# Lecture notes: antibody Fv candidates against an Asp23/Gls24 family protein

The target is an Asp23/Gls24 family envelope stress response protein from Kineococcus, and the sequence shown may be only one domain of it.

Target sequence: MSSETRSPGEDVLDLATAALRAHTESGWVVVRAEVLERVRRAFRPADPVLGRHGAGEFLLNGNVLVTELRPAVDAVPAASALAISCATDDEHRLRTVVVDVAAGFGAHLPSVGRAVRVAVLERLREVLGAAAPDGGSVLVDVHVADVRA

Starting antibody Fv, heavy and light variable chains, each numbered sequentially from its first residue: VH: DVQLQESGPSLVKPSQTLSLTCSVTGDSITSSFWSWIRKFPGNRLEYMGYVLFSGSTYYNPSLKSRISITRDTSKNQYYLDLNSVTTEDTATYYCANGGLRYWGQGTLVTVSA VL: DIVLTQSPATLSVTPGNSVSLSCRASQSVRKFLHWYQQKSHESPRLLIKAASTLVSGIPSRFSGSGSGTDFTLSINSVETEDFGMYFCQQYHSSLPTFGGGTKLEIK

The structures here are computed models, and whether a mutation helped or hurt binding was likewise predicted by computation, never checked by experiment.

1. The first candidate carried light-chain H92R, in CDR-L3. In the starting design, the binder's His92 made only slight contact with the target's Pro48 and His92. What H92R did, basically, was leave predicted binding about as it was, so the starting design remained the current lead. The new Arg92 formed a salt bridge with the target's Asp47, and its backbone hydrogen-bonded to Asn61. The whole pose shifted, however. Heavy-chain Val2 and Asp27 gained contacts with the target's Ala55, while heavy-chain Tyr50 lost its hydrogen bond to the backbone of Asn61, and both Tyr50 and Leu52 came away from Val64. The new charge pairing was probably offset by these losses.

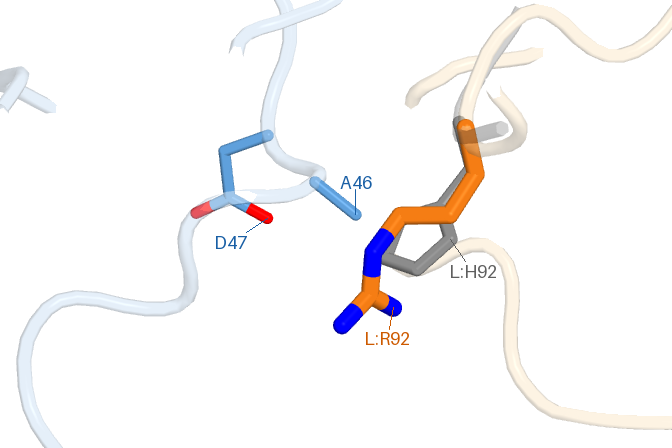
Light-chain H92R, with the old side chain in gray, the new one in orange and target residues Ala46 and Asp47 in blue; the old binder is laid onto the new pose. Only one of the repeated predictions is pictured each time, with dashes for its possible hydrogen bonds; the text goes by what most predictions agree on, which may be fewer bonds.

2. The next candidate carried light-chain F32E, in CDR-L1. Phe32 lay against the target's Glu91 and His92. F32E appeared strongly detrimental to binding in the prediction, and the lead did not change. The model could not place this variant reliably, so there were no new contacts to interpret. A likely reason is charge: Glu brought a negative side chain to a patch that already holds the target's Asp90 and Glu91.

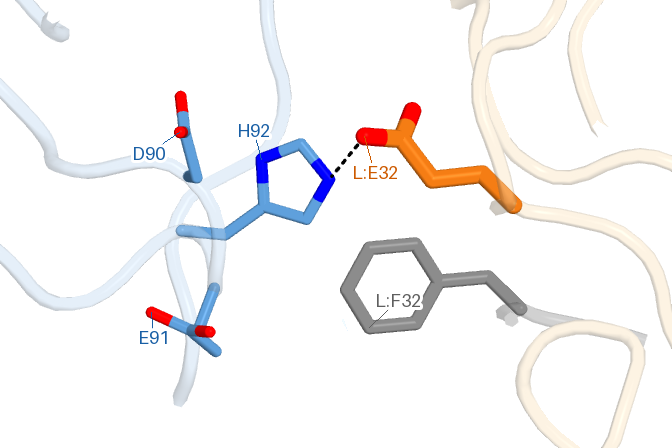
Light-chain F32E, shown with target residues Asp90, Glu91 and His92.

3. Light-chain Y91F, in CDR-L3, removed a single hydroxyl group. Tyr91 rested against the target's Leu59. Predicted binding by the Y91F variant trailed far behind that of the current lead, which was kept. No dependable pose emerged. The known contact does not explain so large a drop, since Phe keeps the aromatic ring; all that can be said is that the hydroxyl seems to matter.

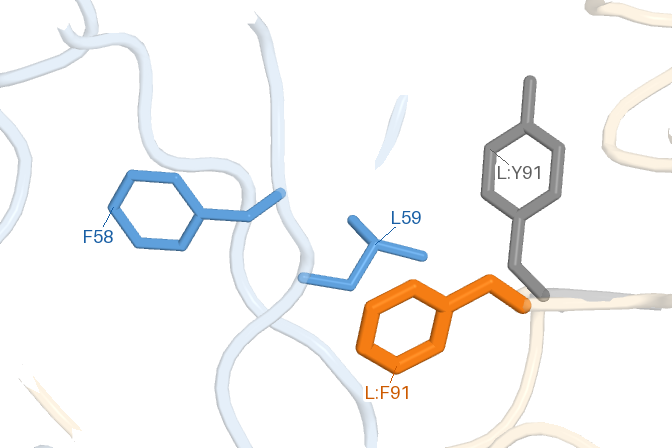
Light-chain Y91F, laid onto the earlier design's pose, with target residues Phe58 and Leu59.

4. Heavy-chain F33T, in CDR-H1, replaced a large aromatic side chain with a small polar one. Phe33 sat against the target's Phe58. Annotation for the binder: F33T was predicted to make it bind the target better, and this candidate became the current lead. Thr33 still touched Phe58. Around it, heavy-chain Ser31 now met His53, Ser32 met Phe58, and Tyr50 hydrogen-bonded to Asn61, although Leu52 lost its contact with Val64. The smaller side chain may have let its neighbors sit closer to the target.

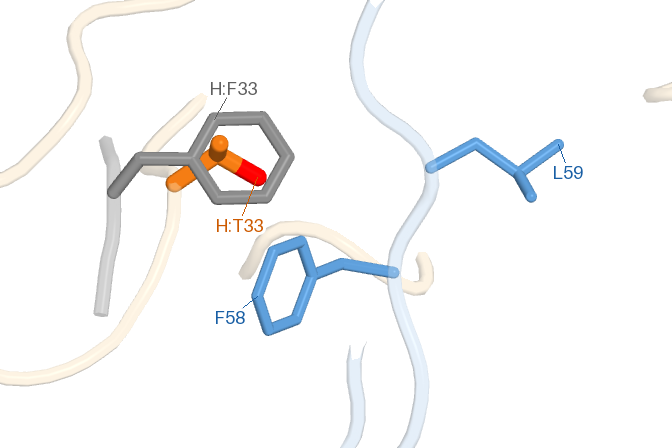
Heavy-chain F33T, with target residues Phe58 and Leu59.

5. Heavy-chain N97R, in CDR-H3, was tried on the new lead. Asn97 had no lasting contact with the target. By the model's reckoning, the N97R variant was a far weaker binder than the current lead, which stayed in place. The pose was not reliable, and the earlier contacts offer no explanation. Perhaps the long, charged Arg was simply hard to accommodate there.

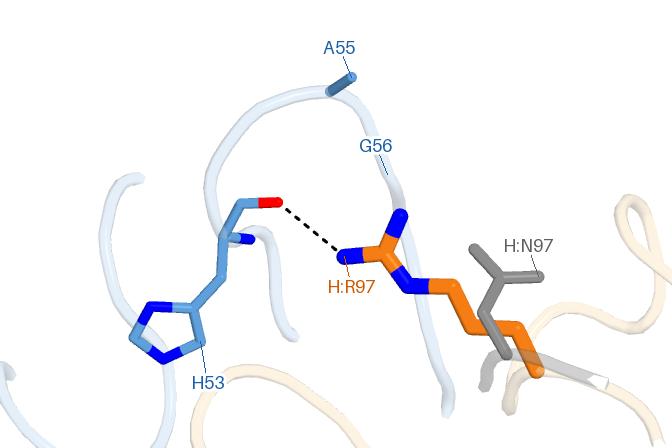
Heavy-chain N97R, with target residues His53, Ala55 and Gly56.

6. Heavy-chain F53I, in CDR-H2, exchanged an aromatic residue for a smaller aliphatic one. Phe53 lay over the target's Glu126 and Val127. After F53I, the binder was predicted to show a large loss in affinity relative to the current lead, so Phe53 was retained. The modelled complex was too uncertain to give new contacts. Ile is greasy too, so the loss probably reflects the missing size or aromatic character of Phe.

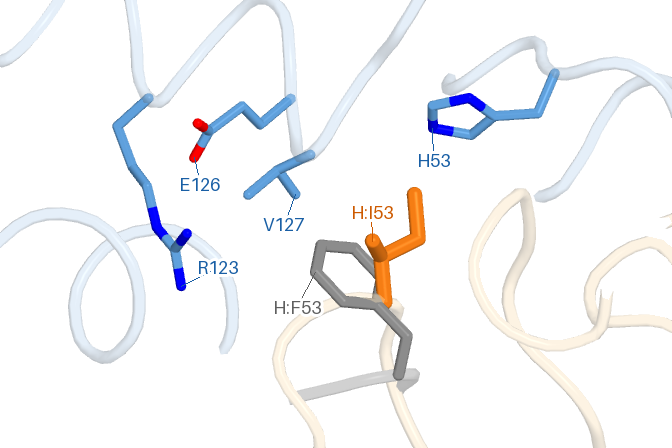
Heavy-chain F53I, with target residues His53, Arg123, Glu126 and Val127.

7. Light-chain S94T, in CDR-L3, added one methyl group. The side chain of Ser94 hydrogen-bonded to the backbone of the target's Ala46, and the residue also touched Asn61. What S94T did, basically, was greatly reduce predicted binding, and the lead was unchanged. Again no trustworthy pose was found. Thr keeps the hydroxyl, so the contacts do not explain the result.

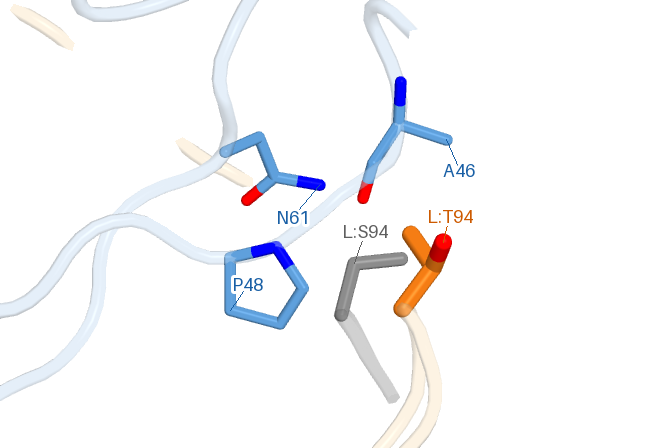
Light-chain S94T, laid onto the earlier design's pose, with target residues Ala46, Pro48 and Asn61.

8. Heavy-chain S54N, in CDR-H2, put a larger polar side chain where Ser54 hydrogen-bonded to the target's Glu68. S54N appeared severely detrimental to binding in the prediction, and Ser54 was kept. The model settled on no clear pose. Asn can also form hydrogen bonds, so its extra size may be the problem.

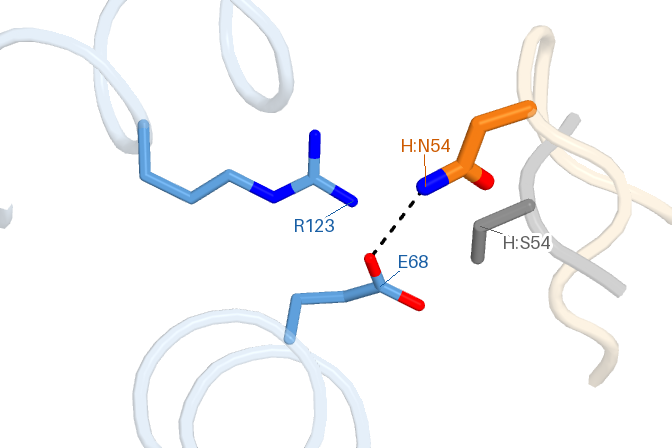
Heavy-chain S54N, with target residues Glu68 and Arg123.

9. Light-chain S94I returned to the position that hydrogen-bonds to the backbone of Ala46 and touches Asn61. Predicted binding by the S94I variant trailed that of the current lead by a wide margin, and the lead stood. The pose was too uncertain to read. Unlike Ser, Ile has no side-chain group that can hydrogen-bond to Ala46, which probably contributed.

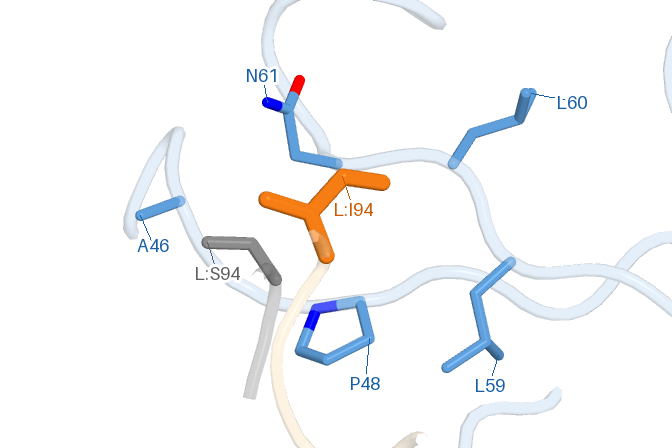
Light-chain S94I, with target residues Ala46, Pro48, Leu59, Leu60 and Asn61.

10. This candidate combined heavy-chain L52F, in CDR-H2, with light-chain S94N. Leu52 touched the target's Glu68, while Ser94 made the contacts with Ala46 and Asn61 already described. Annotation for the binder: L52F/S94N was predicted to make it bind the target about as well as before, and the pair was not carried forward. Phe52 reached Phe58, Leu60, Glu68 and Val127. Asn94 kept a side-chain hydrogen bond to the backbone of Ala46, added a backbone-to-backbone one, and touched both Ala46 and Asn61. Elsewhere, heavy-chain Tyr50 gained contact with Asn61 and light-chain Tyr91 with the target's His92, while heavy-chain Phe53 left Glu126 and light-chain Arg30 lost its close packing against Asp90. Gains and losses may have balanced, but the pair cannot show what either mutation did alone.

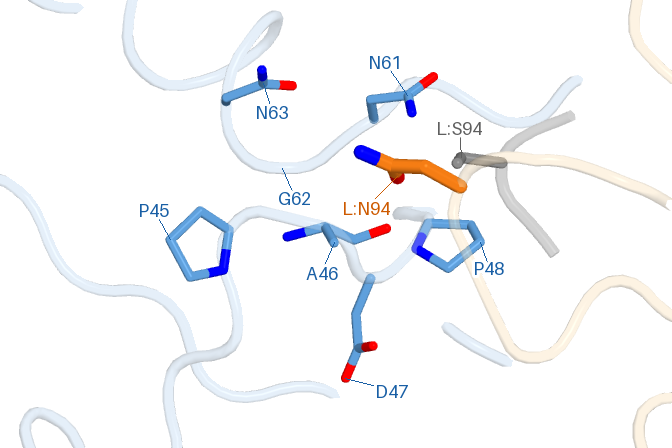
Light-chain S94N from the L52F/S94N pair, with target residues Pro45, Ala46, Asp47, Pro48, Asn61, Gly62 and Asn63.

11. Heavy-chain L52F came again, this time with heavy-chain T30S, in CDR-H1. Leu52 touched Glu68, and Thr30 had no lasting contact with the target. By the model's reckoning, the T30S/L52F variant was a stronger binder than the current lead, and it took over that role. Phe52 again spanned Phe58, Leu60, Glu68 and Val127, whereas Ser30 made no lasting contact. The backbone of heavy-chain Ser32 hydrogen-bonded to His53, Phe53 moved from Glu126 and Val127 to His53, and light-chain Tyr91 met the target's His92. The broader aromatic surface of Phe52 is a plausible source of the gain, but T30S was not tested separately.

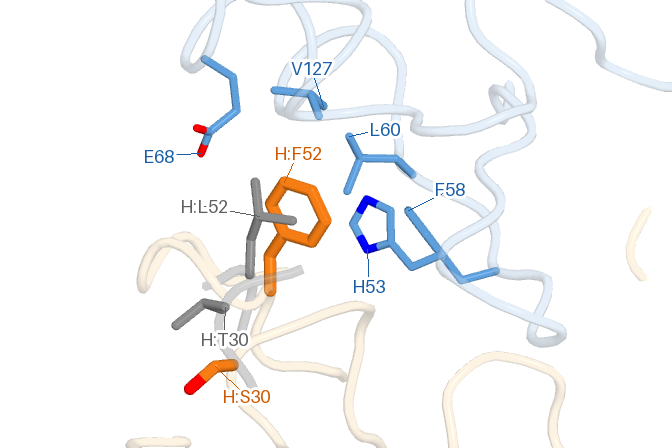
Heavy-chain T30S/L52F, with target residues His53, Phe58, Leu60, Glu68 and Val127.

12. Light-chain H92K revisited the CDR-L3 residue that only grazed the target's Pro48 and His92. After H92K, the binder was predicted to show a gain in affinity over the current lead, and it became the new one. Lys92 still made only slight contacts, now with Asp47 as well as Pro48 and His92. Its positive charge near Asp47 may help, though contacts this faint do not fully account for the gain.

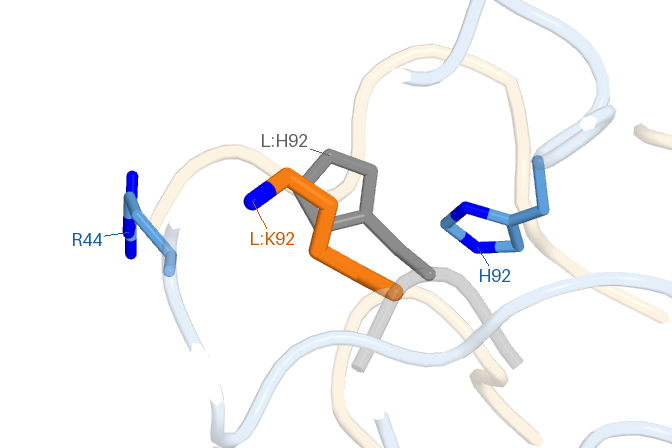
Light-chain H92K, with target residues Arg44 and His92.

13. Light-chain S94L placed a larger, greasy side chain at a position where Ser94 now hydrogen-bonded to Asn61 as well as to the backbone of Ala46, and also touched Asn61. What S94L did, basically, was cut predicted binding sharply, and the lead held. Leu94 still lay against Asn61, but both hydrogen bonds were gone. Leu's side chain cannot form them, which is the probable reason.

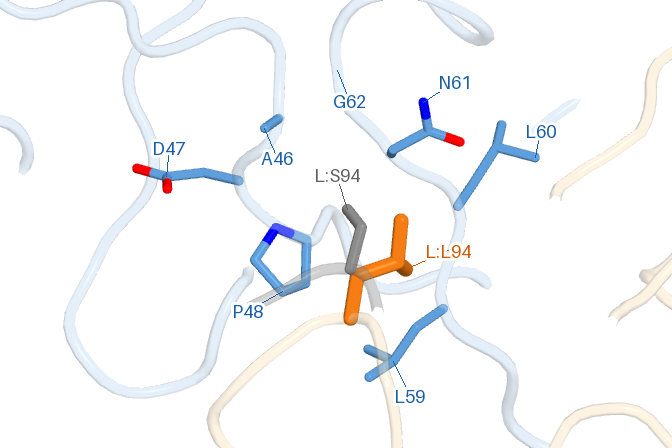
Light-chain S94L, with target residues Ala46, Asp47, Pro48, Leu59, Leu60, Asn61 and Gly62.

14. Heavy-chain S54V replaced the Ser that hydrogen-bonded to Glu68. S54V appeared detrimental to binding in the prediction, and Ser54 stayed. Val54 touched Glu68 but could not hydrogen-bond to it through its side chain, a likely cause of the loss.

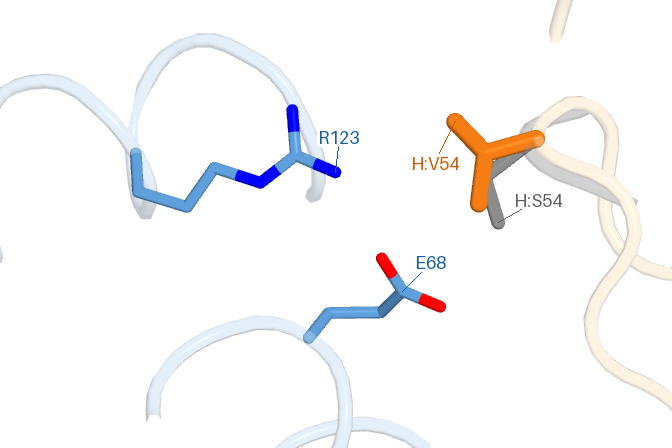
Heavy-chain S54V, with target residues Glu68 and Arg123.

The best design overall was therefore the H92K candidate, which carries heavy-chain T30S, F33T and L52F together with light-chain H92K. It was predicted to bind far more strongly than the starting design, with a confidently modelled interface.

Best design, heavy and light variable chains: VH: DVQLQESGPSLVKPSQTLSLTCSVTGDSISSSTWSWIRKFPGNRLEYMGYVFFSGSTYYNPSLKSRISITRDTSKNQYYLDLNSVTTEDTATYYCANGGLRYWGQGTLVTVSA VL: DIVLTQSPATLSVTPGNSVSLSCRASQSVRKFLHWYQQKSHESPRLLIKAASTLVSGIPSRFSGSGSGTDFTLSINSVETEDFGMYFCQQYKSSLPTFGGGTKLEIK

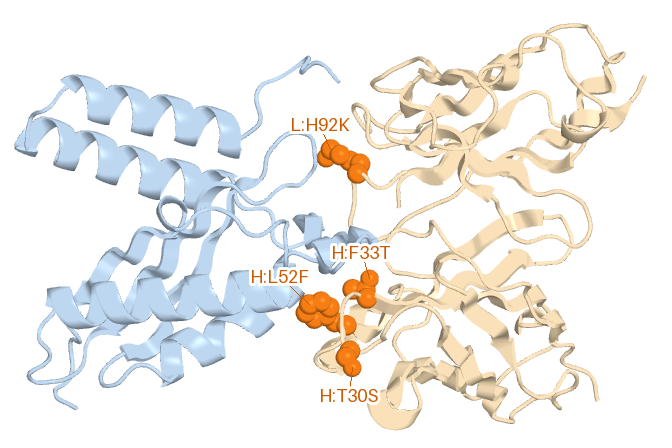
The whole complex, with the target in pale blue, the binder in pale orange and the side chains that differ from the starting design as orange spheres.

**What this target wants from a binder**

On the heavy chain, the predictions favor a CDR-H2 loop that combines aromatic and small polar residues. Phe52 covers Phe58, Leu60, Glu68 and Val127, although its benefit was seen only alongside T30S. Phe53 should stay aromatic, since Ile was predicted to be much worse. Position 54 favors Ser, small and able to hydrogen-bond to Glu68; both Asn and Val were predicted to weaken binding. In CDR-H1, Thr33 was favored over the bulkier Phe. Arg at position 97 of CDR-H3 is best avoided.

On the light chain, Phe32 and Tyr91 are worth keeping: an acidic residue at 32 faces the target's own acids, and even Phe was a poor substitute at 91. Position 94 favors Ser. Thr, Ile and Leu were all predicted to be much worse, while Asn was tolerated only in a pair that brought no net gain. At position 92, near Asp47, Lys was favored over His, but Arg brought no clear gain in the starting design, so positive charge alone is no guarantee. Overall, the predictions favor aromatic residues over the target's greasy surface, small hydrogen-bonding residues beside Glu68 and Ala46, and no added negative charge near Asp90 and Glu91.